# Nanobody substitutions against Tolumonas tRNA 2-thiouridine synthesizing protein B

The target was tRNA 2-thiouridine synthesizing protein B from Tolumonas.

Target sequence: MLHVISSSPFAQTTLQNCLEFMQSDDQLVLVQDAVIATAVDKWSSILGNREVYVLHEDLQARALKAKVGKIITMEGYVDLVVTYGSPLCW

Starting nanobody, numbered sequentially along the chain: QVQLVETGGGLVQPGGSLKLSCAASGSSSPFDSMGWYRQAPGKQRELVATMLSDGSFVSEDSVKGRFTISRDNAKNTVYLQMNSLKPEDTAVYYCNAFLVRGGPRDYWGQGTQVTVSS

Predicted starting complex, target first:
Amino acid sequence: MLHVISSSPFAQTTLQNCLEFMQSDDQLVLVQDAVIATAVDKWSSILGNREVYVLHEDLQARALKAKVGKIITMEGYVDLVVTYGSPLCW
Amino acid sequence: QVQLVETGGGLVQPGGSLKLSCAASGSSSPFDSMGWYRQAPGKQRELVATMLSDGSFVSEDSVKGRFTISRDNAKNTVYLQMNSLKPEDTAVYYCNAFLVRGGPRDYWGQGTQVTVSS
């Protein structure tokens, strides 16, 4: 299952709730304000070695540098949707 | 079967230049990214630079202004031009290709040694 988080983990609990819900085979994509979780020490430590995808366009728009995660484009996000089906958006 | 073939490594003096090349074969789908990682002895593998499918790139801060990543889509090849090389750049350089379609996975080359020494 594909999970998409769009809200900052500093504004809402959605990323934490998603991490508790996810199974080992699930995929996680961070978009919009959620991309900050890859760029700050607290959340980059929580994400750790998890396979997390982060949208390049949203990092650039916010002048953020990811410390963790695999950076993808919108085309890469579409490929994830084609592969795993409609995402569960949080 | 995806295969990545790296060339261009070697021994160079500080201030010198090398150009790494990585040619990919065996994929019917375009890669979502292609780029370079490096691993120095006793250190973890780290990203050097990667080219994304839309032509944008990401690079490590310590190589900005010195290393340039480029891609030839017709040859399915990525290049790393390394200028102003320093002893700290000494590492094994690995080509990486990332493909999402059909399930996300990374492909790795066997690595090419870059040694910067006087």

All structures and outcomes here were computed, and none was tested experimentally.

## Variant 1: F98→Y

In the starting binder, F98 in CDR3 lay against target Y53 and K70. With tyrosine there, the nanobody was predicted to bind worse.

Y98 kept the K70 contact and hydrogen bonded to the backbone of target I71, but left Y53. Other contacts shifted, and binder S53 lost its hydrogen bond to target E75. Accommodating the hydroxyl probably cost more than its new bond returned. The starting sequence remained the working design.

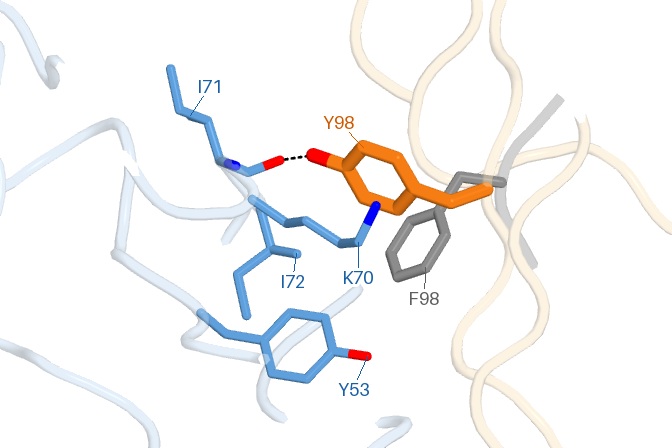
F98→Y beside target Y53, K70, I71 and I72, with the old side chain gray, the new one orange and target residues blue. Throughout, dashed lines are the polar contacts of just the one model drawn; the text counts only contacts that most of the models share.

## Variant 2: L52→S and G102→K

Binder L52 in CDR2 rested on target H56 and T73, while G102 in CDR3 only grazed target T83. Computed binding fell sharply, and the pair was dropped.

The model could not place this variant with confidence, so its contacts were unknown. Replacing leucine with a small polar residue may have removed needed packing, but losing the flexible glycine could also have hurt.

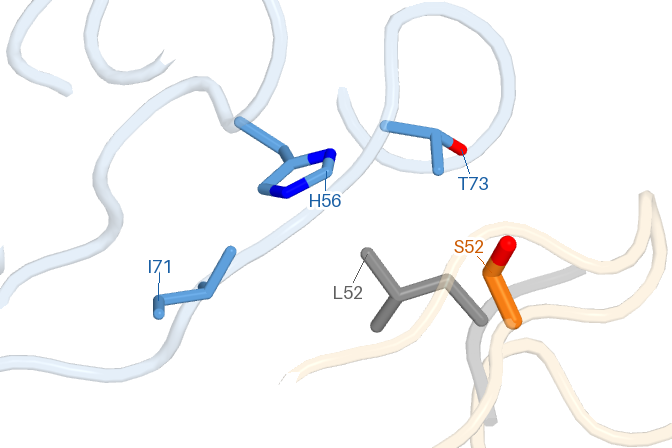
L52→S, with the variant overlaid on the earlier design's pose, near target H56, I71 and T73.

## Variant 3: V100→I

V100 in the binder's CDR3 sat against D79 and L80 on a target helix. Isoleucine was predicted to bind better and entered the working design.

I100 kept those contacts and also reached target G76. Glycine leaves room on a helix surface, and the extra carbon plausibly filled it while preserving valine's branching next to the backbone.

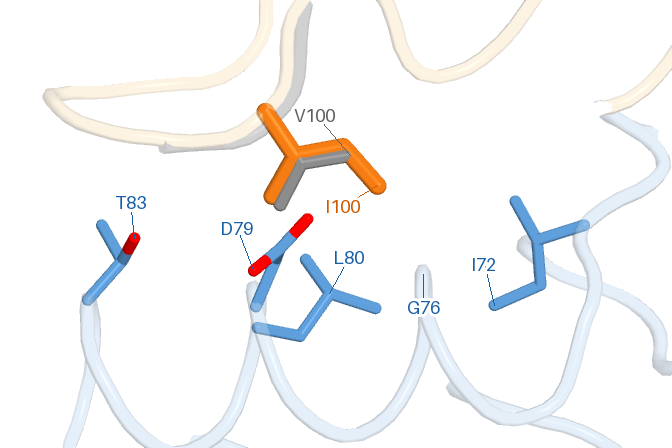
V100→I among target I72, G76, D79, L80 and T83.

## Variant 4: F57→E

Binder F57 in CDR2 made only marginal contact with target H56. Computed binding was essentially unchanged, and the substitution was not kept.

E57 was equally peripheral, which probably explained why such different chemistry was tolerated. Binder S56 lost its hydrogen bond to target H56 at no evident net cost.

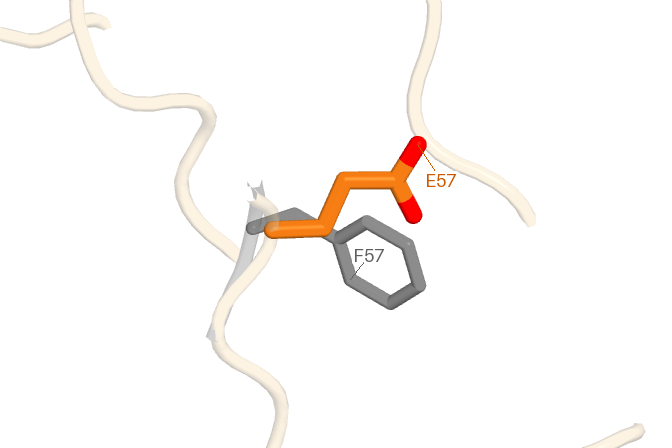
F57→E, with no target residue near enough to be drawn.

## Variant 5: R101→K and D106→T

Both CDR3 residues formed salt bridges, binder R101 with target D79 and binder D106 with target K70. R101 also leaned on target V82. By the model, this variant was much less likely to bind, and it was discarded.

Neither replacement held a consistent contact. Lysine kept the positive charge without reproducing arginine's interactions, and threonine had no charge to offer K70. Either loss could have driven the result.

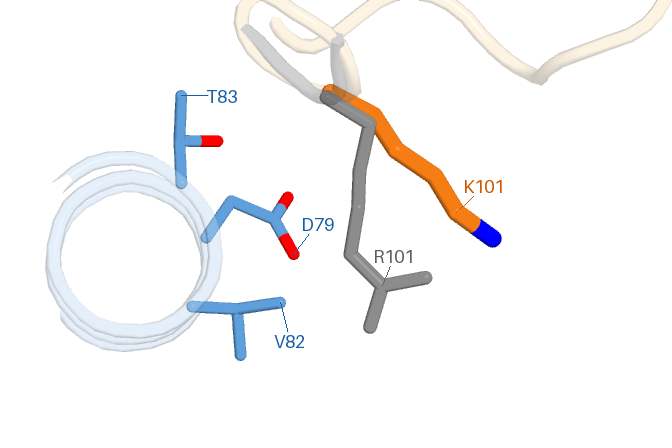
R101→K near target D79, V82 and T83.

## Variant 6: D54→N and S56→K

In CDR2, binder D54 touched target T73 and sat near the similarly negative target E57. Binder S56 hydrogen bonded to target H56. The variant was predicted to bind more weakly, so the working design stood.

N54 stayed on T73 without the charge conflict, while K56 lay along H56 and hydrogen bonded to target Q60. These reasonable-looking contacts did not explain the decline.

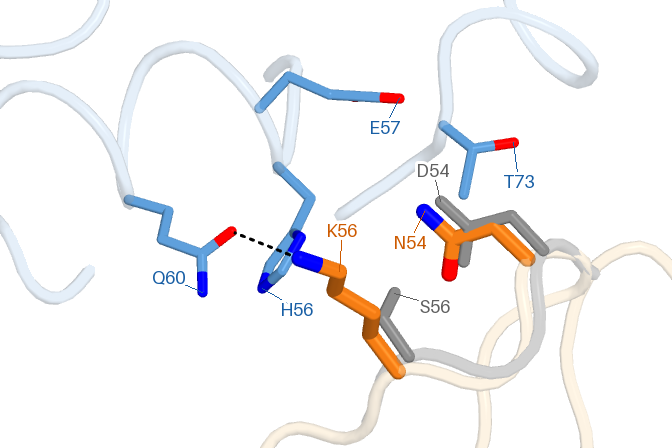
D54→N and S56→K with target H56, E57, Q60 and T73.

## Variant 7: F98→E

The ring of binder F98 contacted target Y53 and K70. Glutamate sent computed binding far down, and F98 stayed.

E98 formed a salt bridge with K70, and the backbone of binder G102 gained a hydrogen bond to target T83. Like tyrosine, however, glutamate lost Y53. This suggested that aromatic packing there was worth more than an added polar interaction.

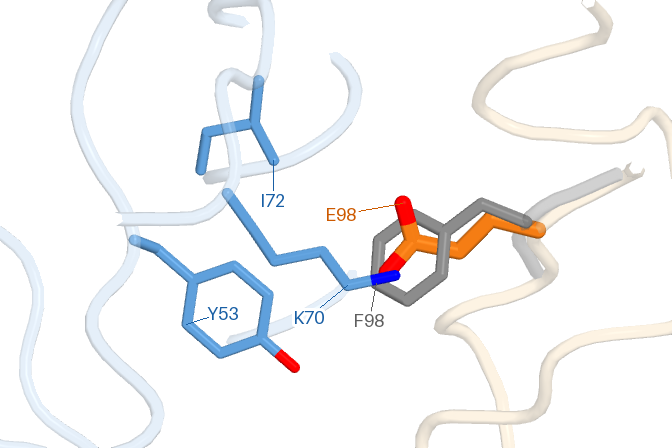
F98→E next to target Y53, K70 and I72.

## Variant 8: S59→L and R101→T

Binder S59 in CDR2 hydrogen bonded through its backbone to target K65, and binder R101 engaged target D79 and V82. The variant was predicted to bind about as well as the working design and was not adopted.

L59 preserved the backbone bond, which needed no particular side chain. T101 only skimmed target D79 and T83. Either the arginine's salt bridge was dispensable or L59 compensated in a way the contacts did not show.

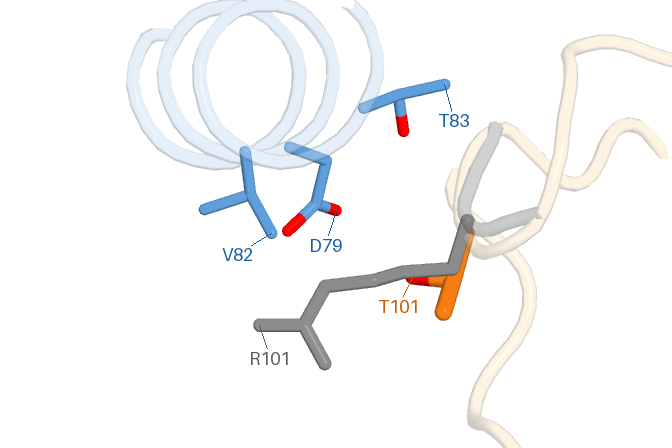
R101→T alongside target D79, V82 and T83.

## Variant 9: S33→D and L52→F

Binder S33 in CDR1 had no lasting contact, while binder L52 touched target H56 and T73. Computed binding went up, and both substitutions were carried forward.

D33 formed a salt bridge with target K70, and F52 extended leucine's footprint to target I71. The backbone of binder I100 gained a hydrogen bond to target T83, although binder S53 and D54 let go of T73 and binder V58 left I71. Both charge pairing and the broader ring plausibly helped, but this variant could not separate them.

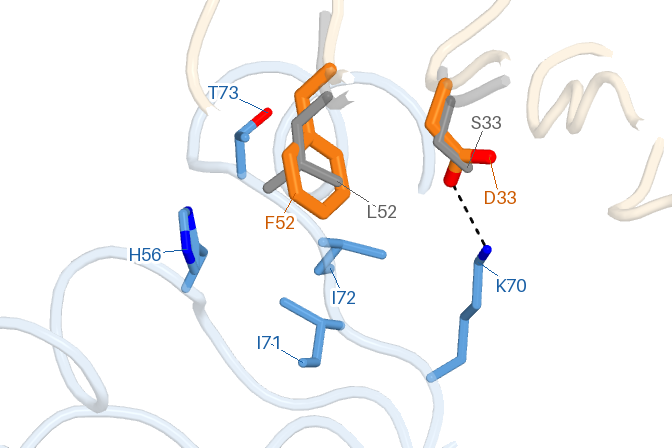
L52→F and S33→D with target H56, K70, I71, I72 and T73.

## Variant 10: R101→H and G102→K

Binder R101 lay across target D79 and V82, pairing its charge with D79, and binder G102 brushed target T83. The model made this variant far less likely to bind, and neither substitution was retained.

H101 and K102 both scarcely reached T83. The hydrogen bonds from binder S56 to target H56 and binder I100 to T83 also disappeared. CDR3 may have loosened against the helix, through either substitution or both.

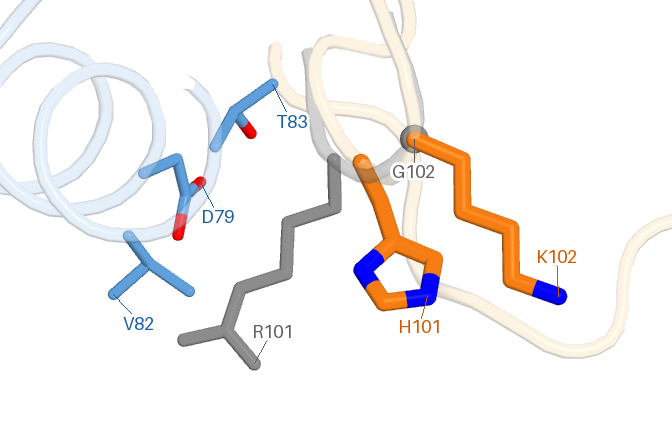
R101→H and G102→K near target D79, V82 and T83.

## Variant 11: F52→L

Binder F52 spanned target H56, I71 and T73. Restoring leucine, with binder D33 still present, was predicted to weaken binding, so F52 remained.

L52 did not reach I71, and the return of the earlier contacts from binder S53, D54 and V58 did not make up the difference. This isolated a benefit from phenylalanine, probably its wider packing surface.

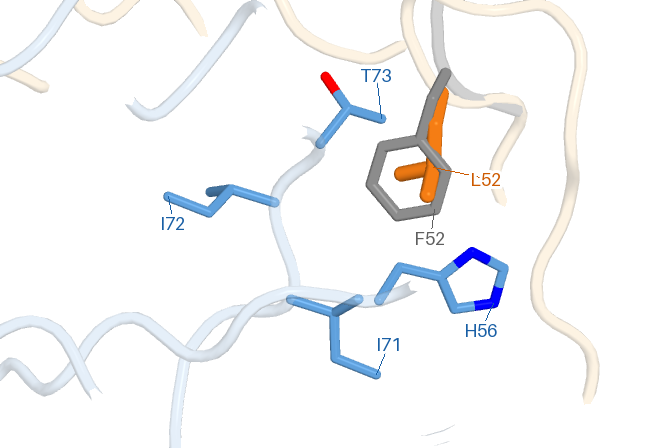
F52→L against target H56, I71, I72 and T73.

## Variant 12: F57→W and R101→S

Binder F57 hardly met target H56, whereas binder R101 had its salt bridge and packing at target D79 and V82. Computed binding dropped steeply, leaving the working design unchanged.

W57 remained peripheral, S101 only grazed target T83, and binder I100 lost its backbone bond to T83. Lost packing at 101 was a possible cause, but threonine had been tolerated in variant 8, so the bulky tryptophan could not be ruled out.

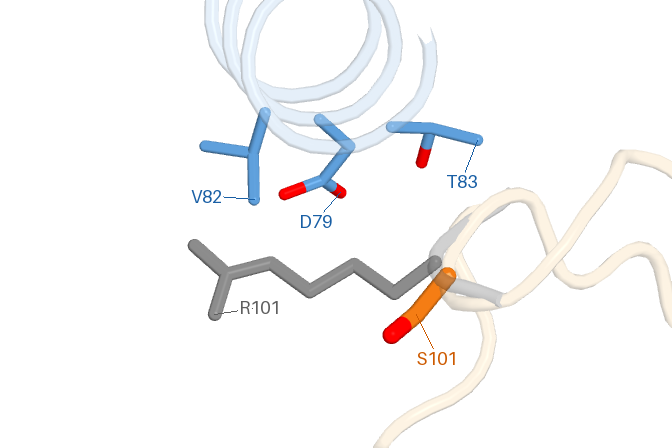
R101→S beside target D79, V82 and T83.

## Variant 13: I100→V

Binder I100 covered target G76, D79 and L80, with its backbone bonded to target T83. The return to valine was predicted to bind much worse, and I100 was kept.

V100 lost G76 and the backbone bond, and binder R101 no longer packed against D79. In agreement with variant 3, one extra carbon appeared to help seat this stretch of CDR3.

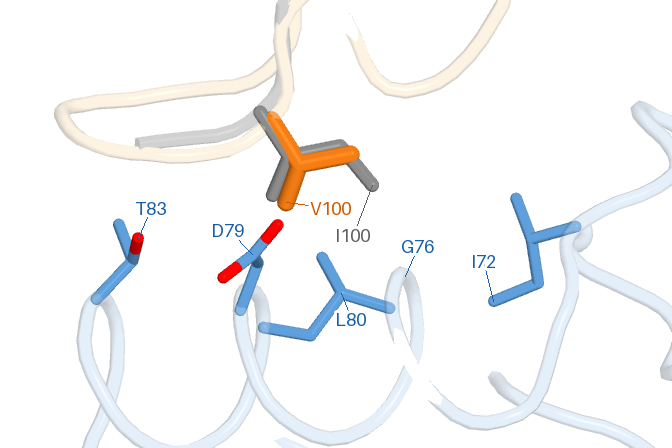
I100→V among target I72, G76, D79, L80 and T83.

## Variant 14: S53→R and I100→L

Binder S53 in CDR2 hydrogen bonded to target E75, on the helix where binder I100 met G76, D79, L80 and T83. Computed binding went down, and the pair was set aside.

R53 formed salt bridges with E75 and D79. L100 kept G76 and L80 and reached target Y53, but gave up D79 and T83. The backbone of binder G102 bonded to T83 instead, while binder P104 left Y53 and binder S56 lost target H56. Leucine's different branching may have rearranged CDR3, though the arginine could also have carried a cost.

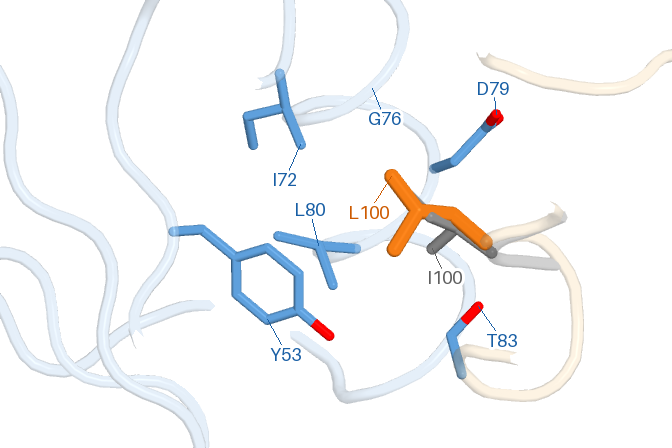
I100→L with target Y53, I72, G76, D79, L80 and T83.

## Variant 15: D54→H and P104→A

Binder D54 sat near the like charge of target E57, and binder P104 in CDR3 nestled against target Y53 and Y84. This combination was less likely to bind, by the model, and was not kept.

H54 touched target E75 and binder F52 reached target I72, while binder S56 lost its hydrogen bond. A104 made a backbone hydrogen bond to Y84 but packed against neither tyrosine. Proline stiffens loops and stacks well on aromatic rings, so its removal was a plausible, though unisolated, cause.

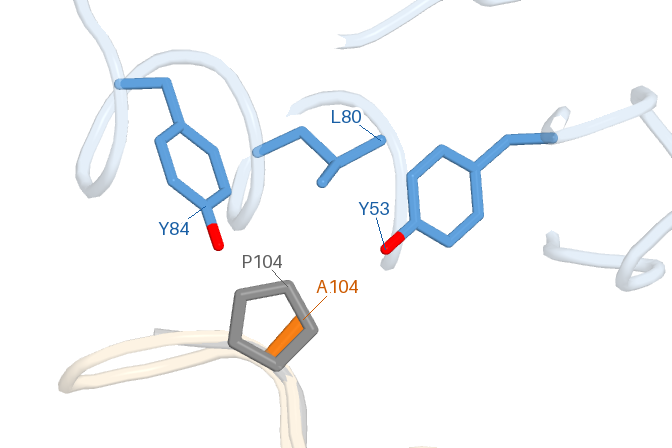
P104→A near target Y53, L80 and Y84.

## Variant 16: D32→N and R101→L

Binder D32 in CDR1 placed a negative charge near target D79. Binder R101 formed a salt bridge with that same aspartate and lay against it and target V82. The variant was predicted to bind more tightly and became the working design.

N32 hydrogen bonded to D79, while L101 preserved the packing without the salt bridge. With the repulsion removed, a positive charge at 101 may have mattered less than a side chain covering the helix. Neither substitution was tested alone.

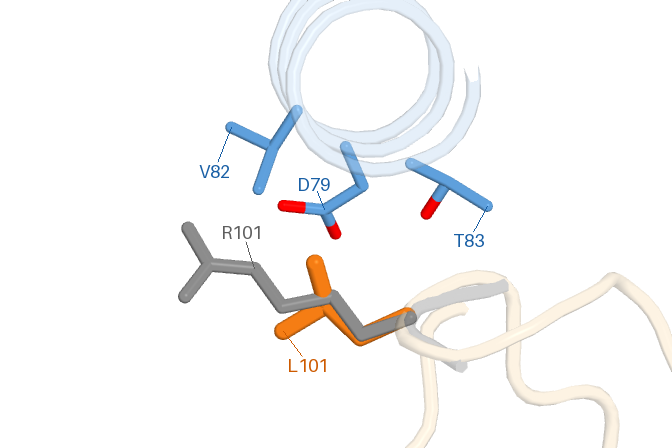
R101→L alongside target D79, V82 and T83.

## Variant 17: F52→V and D54→N

Binder F52 rested across target H56, I71 and T73, and binder D54 was still close to target E57. A large fall in computed binding followed, and both substitutions were discarded.

V52 and N54 each touched only T73, and binder S56 replaced binder V58 in packing against H56. Valine was probably too small to stand in for the ring, consistent with variant 11. Still, D54→N had also appeared in variant 6 and may have contributed.

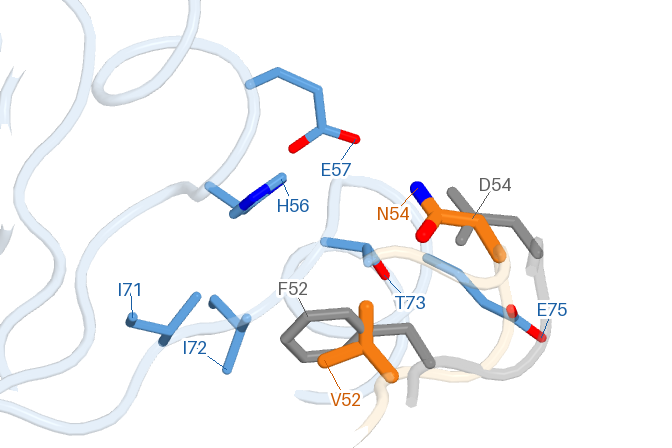
F52→V and D54→N with target H56, E57, I71, I72, T73 and E75.

## Variant 18: S56→N and V58→I

Both of these binder CDR2 residues met target H56, S56 by a hydrogen bond and V58 by packing. Predicted binding held about level, and the working design stayed as it was.

N56 kept only a glancing contact with H56, while I58 settled against target I71. This part of CDR2 seemed tolerant, although opposing effects could have cancelled.

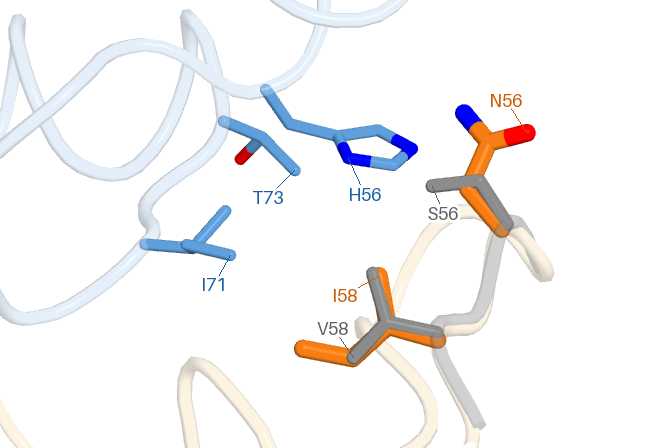
V58→I and S56→N near target H56, I71 and T73.

## The final design and what the predictions favored

The best design was variant 16, which carried D32→N, S33→D, L52→F, V100→I and R101→L. It was predicted to bind far better than the starting nanobody, with a confidently modelled interface.

Final sequence: QVQLVETGGGLVQPGGSLKLSCAASGSSSPFNDMGWYRQAPGKQRELVATMFSDGSFVSEDSVKGRFTISRDNAKNTVYLQMNSLKPEDTAVYYCNAFLILGGPRDYWGQGTQVTVSS

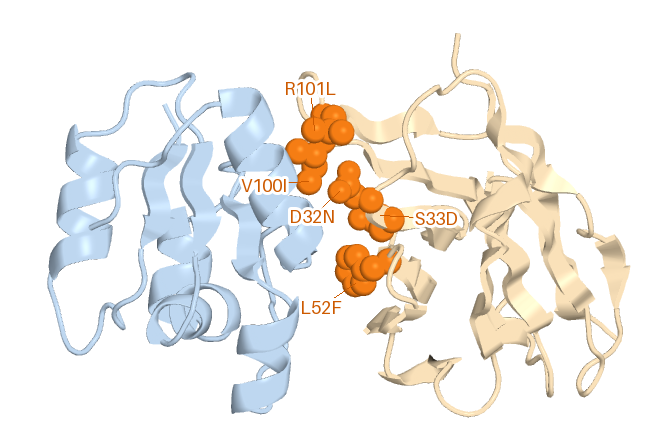
The whole final complex, with the target pale blue, the binder pale orange and side chains that differ from the start as orange spheres.

The predictions chiefly favored well-fitted hydrophobic side chains. Single substitutions supported binder F52 across target H56, I71 and T73, binder F98 against target Y53 and K70, and binder I100 over target G76, D79 and L80. Paired substitutions gave weaker support to binder L101 on target D79 and V82, and binder P104 on target Y53 and Y84.

Around that core, the favored design matched the target's charges. It placed acidic binder D33 by target K70 and a neutral hydrogen-bond donor, binder N32, by target D79. It also retained binder S53 on target E75 and the salt bridge from framework D61, which was never varied, to target K65. Binder positions 56 to 59 accepted some changes without predicted gain.

The predictions argued against shrinking binder positions 52 or 100, adding polarity at 98, or giving up packing for a new salt bridge. Variants replacing binder D54 or G102 also always had lower computed binding, though each carried another substitution, so those positions called for caution rather than a firm rule.